Designing a nanobody against RNA 2',3'-cyclic phosphodiesterase

The target is RNA 2',3'-cyclic phosphodiesterase from Intrasporangiaceae.

Target sequence: MRAFVAVLPPDAAVVDLDDFLEPRRDVEGPRWSPPGQWHVTLAFLADVPEYVVEPLVEAVGAAAARHPRSRLALAGGGCFPDVTSARLLWAGVDGGDALTPLAHGVRMACAHAGGAPDGGRFRPHLTLARFPRPVEASRWVRVLDTYRGPSWEAAEVVVVQSHLPRERGHRPRHDVLARLPLGAGGVSPPRPS

Starting nanobody (VHH), numbered sequentially along the chain: QVQLQESGGGLVQAGGSLRLSCAASEHTSDFFAIGWFRQAPGKEREFVAAIFFNEDLTYYADSVKGRFTISRDNAKRTQYLQMSSLKPEDTAVYYCAASEDMGSLLRESSYGYWGQGTQVTVSS

Backbone model:
């Protein structure tokens, strides 16, 4: 199965960003992720064997319990692979550097449980839209650079199963398999240098 | 530290296929993307394809779209470039490269880690 481990923004943060984007959505080009599917990925697993799912959830839960809660806000954004030829538009995560140890711990937990998480450097972001064909996206980046949303406390991680759509261009379906608390009474977000 | 090694190059007839591999010496926890570049004799190195970690996203240069497919196998720490319908113009040294940054990933300057290259020769 296809799965990911993530932090979900709360309804207040989702509504704030959705309201900001709404007057800008009525254009051709972007395939917008529905606000109900917005997330900050910690670990991505393209193929998890069914027998690995329960051990994986348990291992992620243990890792999450060892990491503190963090204060986050959605702010700014960018695109991949390049502003002049963009395929994906994302929102930034203020305070997201505090998630780096958690993301590492979660990925290690997934690997030890028999999952094969994607490698690569943890870069906190929230995918907003995909472009079916590459586009010049500098206007979108400028728009997102003006955005700063409400803060929230990230208090849990979720394990999500992603079901690929039957038809291209349609959205995957997401099922939350588990909600796993972060350490209660943990350390506040990392201090500046 | 991390070393990249290409393999799978060689001589092939026009219209033929090859699969290039890019193996990493250790886990790619510092990489955001893996790219393929190529350099023909007397030309500048050019972007071919990229695959992104954690976003399930691929990107191809126009000259190779529909003919080349990039993929990954995380368990083997290996990425692949499947090349089909090869043309003499595809003759080049092919390099895999890795980036730790989310900058402009179509430019070779965004890639800090490089393999030694593998020769692909497509004969008429």
């Amino acid at each position: 199965m296809r799965a990911f481990v993530a932090v979900l923004p709360p309804d207040a943060a989702v509504v704030d960003l959705d309201d900001f984007l709404e007057p800008r959505r009525d254009v051709e080009g972007p395939r917008w992720s529905p606000p109900g599917q917005w997330h900050v990925t910690l670990a991505f697993l393209a193929d998890v064997p069914e027998y690995v799912v329960e051990p994986l959830v348990e291992a992620v839960g243990a890792a999450a319990a060892r990491h503190p809660r963090s204060r986050l806000a959605l702010a700014g954004g960018g695109c991949f692979p390049d502003v002049t030829s963009a395929r994906l538009l994302w929102a930034g995560v203020d305070g997201g550097d505090a998630l780096t140890p958690l993301a590492h711990g979660v990925r290690m937990a997934c690997a030890h449980a028999g999952g094969a998480p994607d490698g690569g450097r943890f870069r906190p972001h929230l995918t907003l839209a995909r472009f079916p064909r590459p586009v010049e996206a500098s206007r979108w980046v400028r728009v997102l650079d003006t955005y700063r949303g409400p803060s929230w406390e990230a208090a849990e991680v979720v394990v999500v199963q992603s079901h690929l759509p039957r038809e291209r261009g349609h959205r995957p379906r997401h099922d939350v398999l588990a909600r796993l608390p972060l350490g209660a009474g943990g350390v506040s977000p990392p201090r500046p240098s | 530290q991390v070393q990249l090694q290409e393999s799978g190059g060689g001589l092939v007839q026009a219209g033929g296929s090859l699969r290039l591999s890019c193996a990493a010496s250790e886990h790619t926890s510092d990489f955001f993307a893996i790219g393929w570049f190529r350099q023909a004799p007397g030309k500048e190195r050019e972007f071919v394809a990229a695959i992104f970690f954690n976003e399930d996203l691929t990107y191809y240069a126009d000259s190779v779209k529909g003919r080349f497919t990039i993929s990954r196998d995380n368990a083997k720490r290996t990425q692949y470039l499947q090349m089909s319908s090869l043309k003499p113009e595809d003759t080049a040294v092919y390099y895999c490269a890795a980036s730790e940054d989310m900058g402009s990933l179509l430019r070779e300057s965004s890639y800090g880690y490089w393999g030694q290259g593998t020769q692909v020769t497509v004969s008429s």

All structures and changes in binding described here are computed predictions, not experimental observations.

1. Q: What does Met102Gln do in the binder's CDR3 loop? A: The design ranks better and becomes the parent sequence, the one on which further substitutions are made. The starting nanobody cannot be placed reliably on the target, whereas Gln102 lies against target Phe80 and hydrogen-bonds to the backbone of target Cys79. Glutamine has about the reach of methionine but ends in an amide, which may anchor the loop by pairing with exposed backbone.

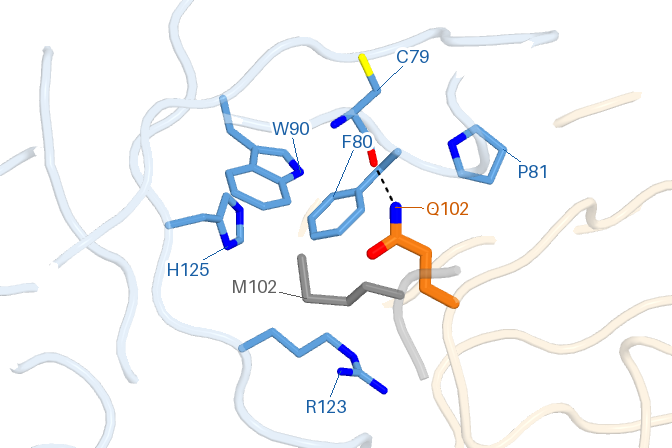
Met102Gln, with the old side chain in gray, the new one in orange, and target residues including Cys79 and Phe80 in blue. Dashes in these pictures mark polar contacts in a single prediction; only those that persist from model to model count as bonds in the text.

2. Q: How does Asp101Trp fare, one position away? A: It scores below the parent sequence, so Asp101 stays. The aspartate forms a salt bridge with target Arg123, and with tryptophan the binding pose becomes uncertain. A bulky neutral ring cannot supply that charge pairing, which probably helps to position CDR3.

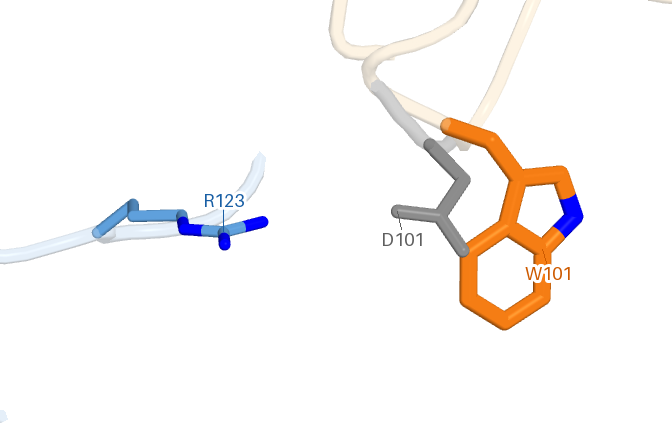
Asp101Trp beside target Arg123.

3. Q: What follows from Asn54Glu in CDR2? A: Predicted binding is far weaker, and the substitution is dropped. Asn54 hydrogen-bonds through its backbone to target Asp118 and through its side chain to the backbone of target Gly119. The variant has no dependable pose. Glutamate is longer, lacks the amide's hydrogen-bond donor and may be repelled by Asp118.

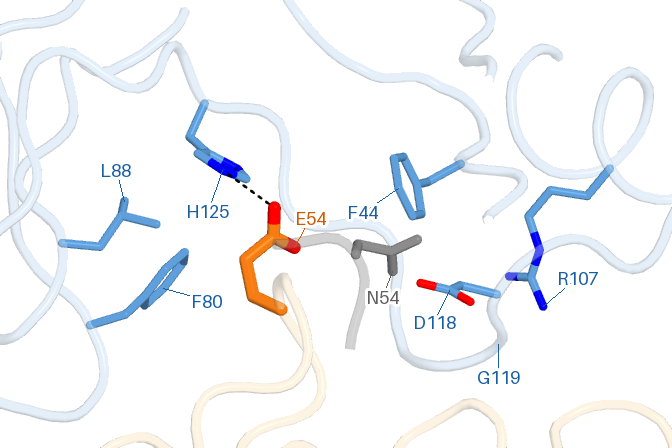
Asn54Glu among target residues including Arg107, Asp118 and Gly119.

4. Q: And Phe52Arg, in the same loop? A: This step ranks far worse and is discarded. Phe52 rests against target Phe80, while the arginine variant finds no convincing placement. The likely cost is putting a charged group into a nonpolar contact.

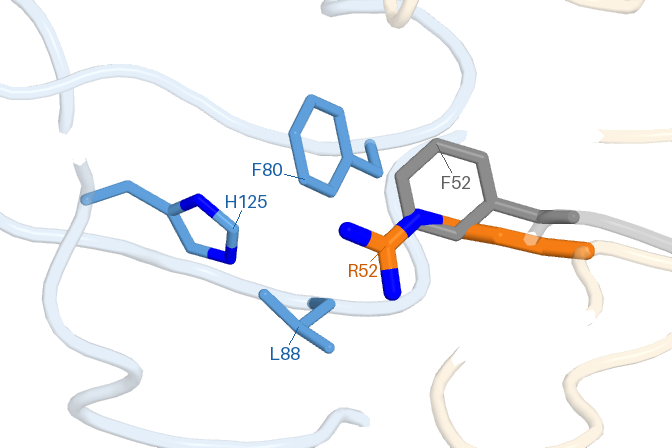
Phe52Arg with target Phe80, Leu88 and His125.

5. Q: What is the effect of Leu57Val in CDR2? A: The variant is far inferior by the score, so Leu57 remains. Leucine fits against target Arg87 and Leu88, and with valine the complex is no longer modelled with confidence. Both are hydrophobic, but valine is shorter and branches closer to the backbone, so it may fail to reach this surface.

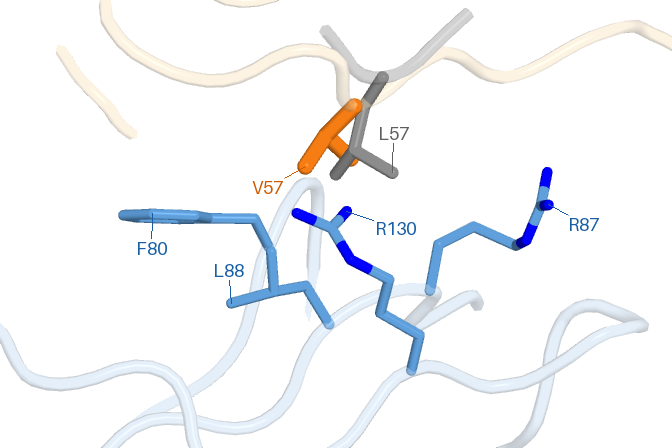
Leu57Val with target Phe80, Arg87, Leu88 and Arg130.

6. Q: What happens when CDR2 takes Phe52Met and Tyr59Trp together? A: The pair scores far above the parent sequence, and both are carried forward. Met52 keeps the contact with target Phe80, and Trp59 meets target Pro81 and Arg87 as tyrosine does. Elsewhere, binder Phe32 gains contact with target Pro81 and binder Asn74 with target Pro117, while binder Arg72 loses its packing against target Asp118. A flexible methionine and a broader ring may let the surfaces settle together, but neither substitution can be credited alone.

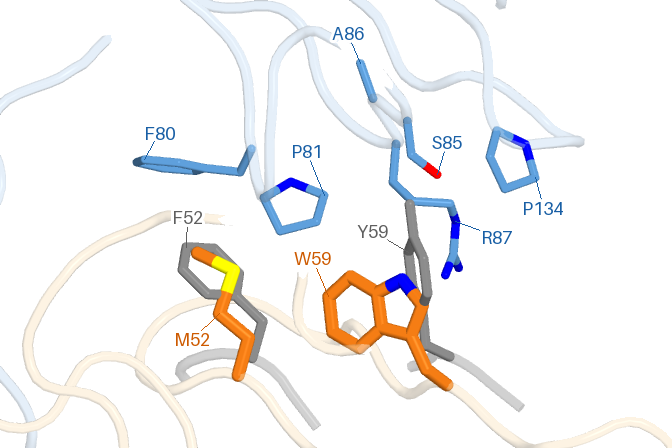
Phe52Met and Tyr59Trp with target residues including Phe80, Pro81 and Arg87.

7. Q: Where does Asp56Gln, also in CDR2, leave the design? A: It ranks about the same, and the parent sequence stands. Asp56 lies against target Arg2 and Phe44 and forms a salt bridge with the arginine; Gln56 retains only Phe44. Binder Asp30 gains contact with target Arg121, but hydrogen bonds from binder Ser29 to Arg121 and from binder Asn54 to target Gly119 disappear. The salt bridge seems dispensable, though the contacts do not explain why these losses cost so little.

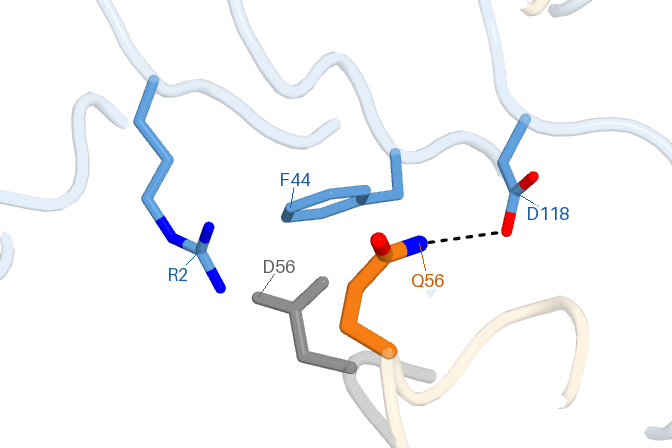
Asp56Gln with target Arg2, Phe44 and Asp118.

8. Q: How does Ser104Gly in CDR3 compare? A: Predicted binding is weaker, so serine is kept. Ser104 only grazes target Asp82, whereas Gly104 makes a backbone hydrogen bond to it, and binder Gln102 gains one to the backbone of target Pro81. These gains do not account for the result. Glycine may make the loop more flexible and so more costly to hold in place.

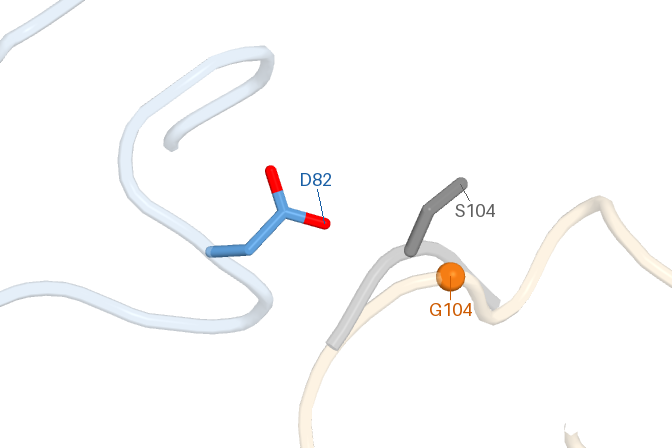
Ser104Gly beside target Asp82.

9. Q: What comes of Thr28Asp in CDR1? A: This design is superior by the score and becomes the parent sequence. Thr28 has no lasting contact with the target, while the backbone of Asp28 hydrogen-bonds to that of target Gly120. Since the bond does not involve the side chain, aspartate may act by favoring a suitable loop shape, or through general attraction to this arginine-rich region.

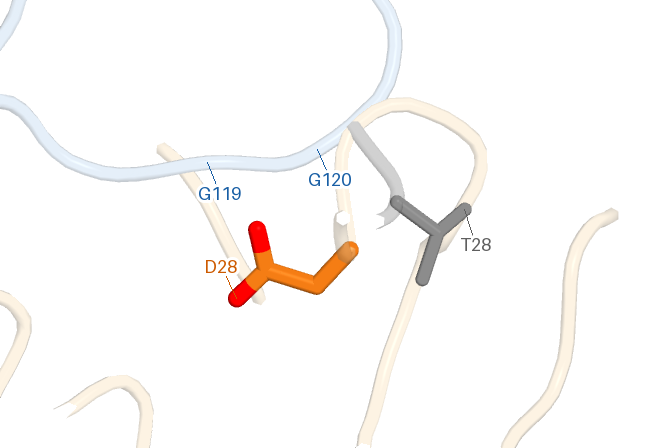
Thr28Asp near target Gly119 and Gly120, with the old binder overlaid on the new pose.

10. Q: What does Phe53His do in CDR2? A: It ranks worse and is set aside. Phe53 covers target Gly119 and Gly120, but histidine contacts only Gly119, and the backbone hydrogen bond between binder Phe31 and target Arg121 is lost. Glycines leave their backbone open to a flat ring, and the smaller, more polar histidine probably covers it less well.

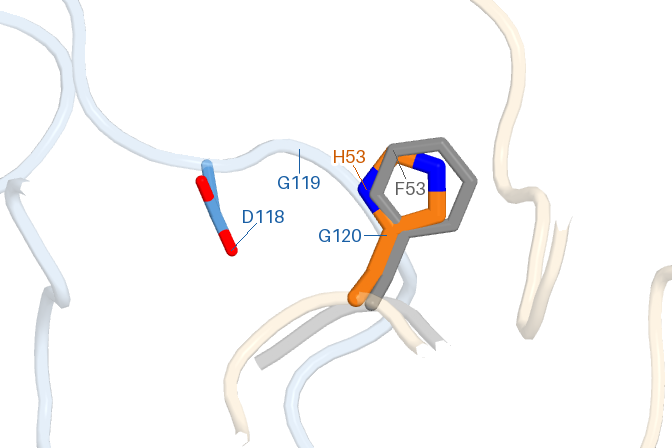
Phe53His with target Asp118, Gly119 and Gly120.

11. Q: How do Glu100Arg and Gly103His fare together in CDR3? A: They score far below the parent sequence, and neither is kept. The backbone of Glu100 hydrogen-bonds to target Arg123, and that of Gly103 to the backbone of target Pro81. Afterwards, Arg100 merely brushes target Arg121 and Arg123, and His103 scarcely meets target Pro81 and Asp82. Binder Ser104 gains a backbone bond to Asp82, but binder Gln102 loses its bond to target Cys79. Charge repulsion at position 100, crowding at 103, or both could be responsible.

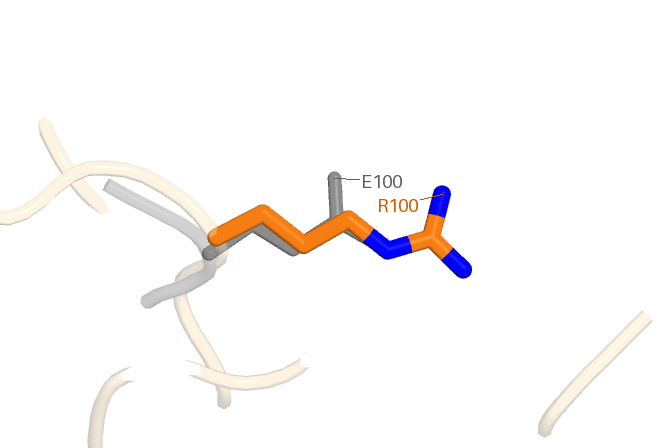
Glu100Arg, with no target residue near enough to be drawn.

12. Q: What about Asp30Ser in CDR1 combined with Phe53Tyr in CDR2? A: Predicted binding is essentially unchanged, and the parent sequence is retained. Asp30 has only glancing contact with target Gly120 and Arg121, and Ser30 with Arg121 alone. Tyr53 spans target Gly119 and Gly120 just as phenylalanine does. This suggests that either six-membered ring serves, although the two substitutions could be offsetting each other.

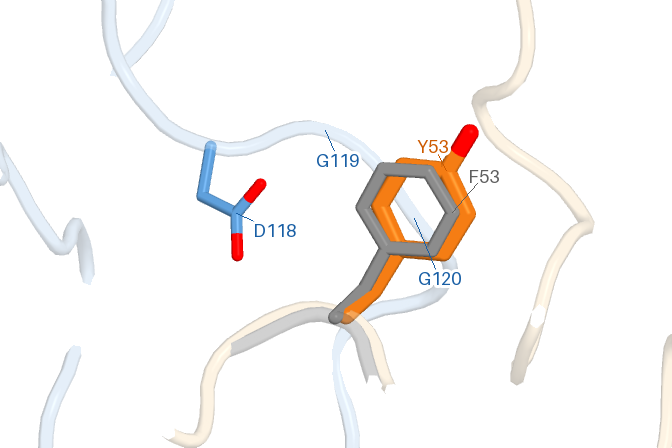
Phe53Tyr with target Asp118, Gly119 and Gly120.

13. Q: What results from Phe32Tyr in CDR1 plus Leu105Asn in CDR3? A: The step ranks far worse, and both are dropped. Phe32 contacts target Phe80, Pro81 and Arg123, whereas Tyr32 holds only Arg123. Leu105 sits against Pro81, which Asn105 hardly reaches, and binder Gly103 loses its backbone bond to that proline. Both substitutions add polarity around a nonpolar patch, a plausible cause that cannot be assigned to either alone.

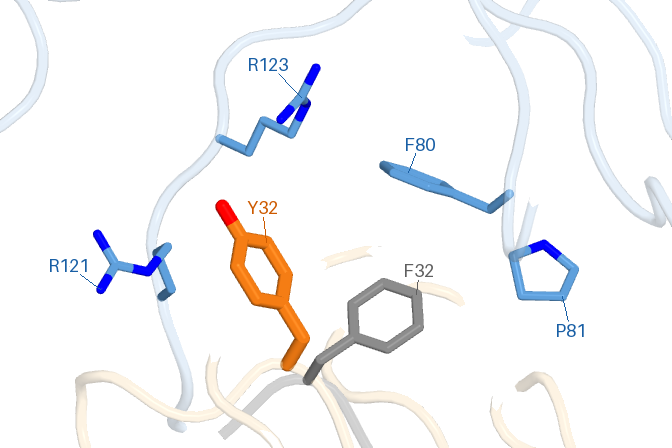
Phe32Tyr with target Phe80, Pro81, Arg121 and Arg123.

14. Q: What does Gly103Tyr do as a single substitution in CDR3? A: Predicted binding is much weaker, so glycine stays. Its backbone bond to target Pro81 gives way to marginal contact between Tyr103 and target Pro81 and Asp82. Binder Phe32 also loses Pro81, and binder Gln102 loses its bond to target Cys79. The added ring probably keeps the two backbones from approaching closely.

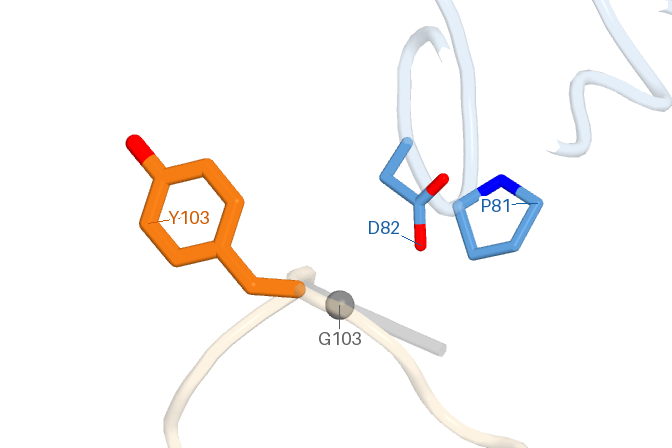
Gly103Tyr beside target Pro81 and Asp82.

15. Q: And Gly103Trp, at the same position? A: It is far inferior by the score and is not adopted. Trp103 does lie against target Asp82, but the backbone bond to target Pro81 is gone, as are the same Phe32 and Gln102 contacts lost with tyrosine. All three ring-bearing replacements lose that backbone bond, suggesting that the loop depends on glycine's small size or on the backbone angles it allows.

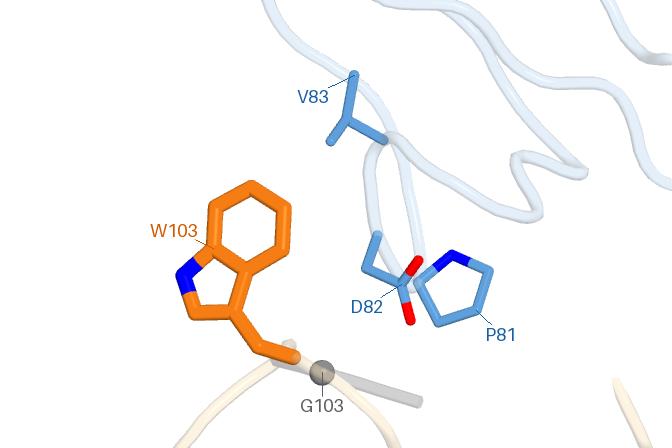
Gly103Trp with target Pro81, Asp82 and Val83.

16. Q: How does the design respond to Ser29Leu in CDR1? A: It scores far below the parent sequence, and Ser29 is kept. The serine's backbone hydrogen-bonds to that of target Arg121, while Leu29 only skims target Gly120. Binder Asn54 trades its bond to target Gly119 for bonds to target Arg107 and Arg121, and binder Glu100 gains a backbone bond to Arg121. Meanwhile, binder Phe32 loses target Pro81 and binder Gln102 its bond to target Cys79. The larger side chain appears to shift the fit of all three loops.

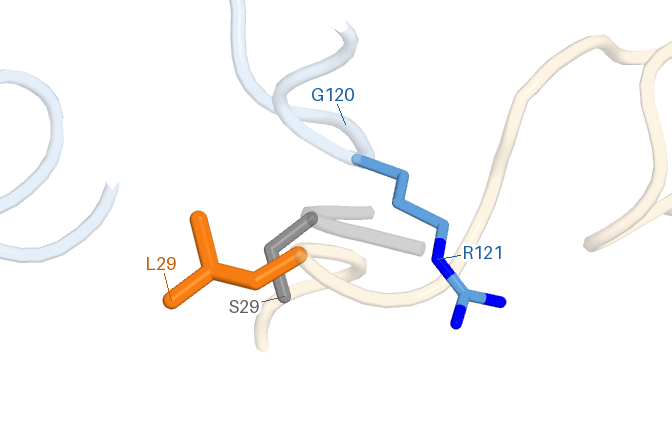
Ser29Leu beside target Gly120 and Arg121.

The best design overall carries Thr28Asp, Phe52Met, Tyr59Trp and Met102Gln. It ranks far better than the starting nanobody, and its interface is predicted with confidence.

Final sequence: QVQLQESGGGLVQAGGSLRLSCAASEHDSDFFAIGWFRQAPGKEREFVAAIMFNEDLTWYADSVKGRFTISRDNAKRTQYLQMSSLKPEDTAVYYCAASEDQGSLLRESSYGYWGQGTQVTVSS

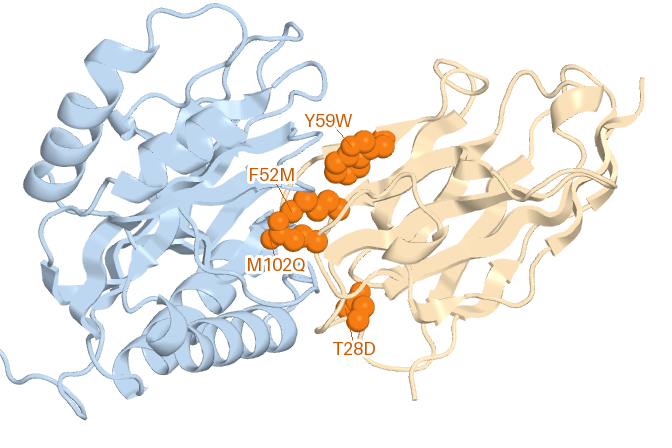
The whole final complex, with the target in pale blue, the binder in pale orange and the side chains that differ from the start as orange spheres.

The predictions favor a binder that surrounds target Phe80, Pro81, Arg87 and Leu88 with hydrophobic side chains, here Phe32, Met52, Leu57, Trp59 and Leu105, with Met52 and Trp59 supported only as a pair. Beside this patch, they favor an amide at binder position 102 to reach the backbone of target Cys79, and glycine at 103 to approach Pro81.

Along target Asp118 to Arg123, the modelled interface relies heavily on backbone hydrogen bonds, made by binder Asp28, Ser29, Phe31, Asn54 and Glu100. The preferred side chains are aspartate at 28, a small residue at 29, phenylalanine or perhaps tyrosine at 53, asparagine at 54 and aspartate at 101. Binder Glu55 adds a salt bridge to target Arg130 and hydrogen bonds to target His125 and Thr127, and framework Arg72 and Asn74 engage target Asp118, though no step varies these three. Binder positions 30 and 56 appear more tolerant.

The predictions disfavor bulk at binder positions 29, 101 and 103, arginine at 52, histidine at 53, glutamate at 54, a shorter side chain at 57, glycine at 104, and added polarity at 32 and 105 together.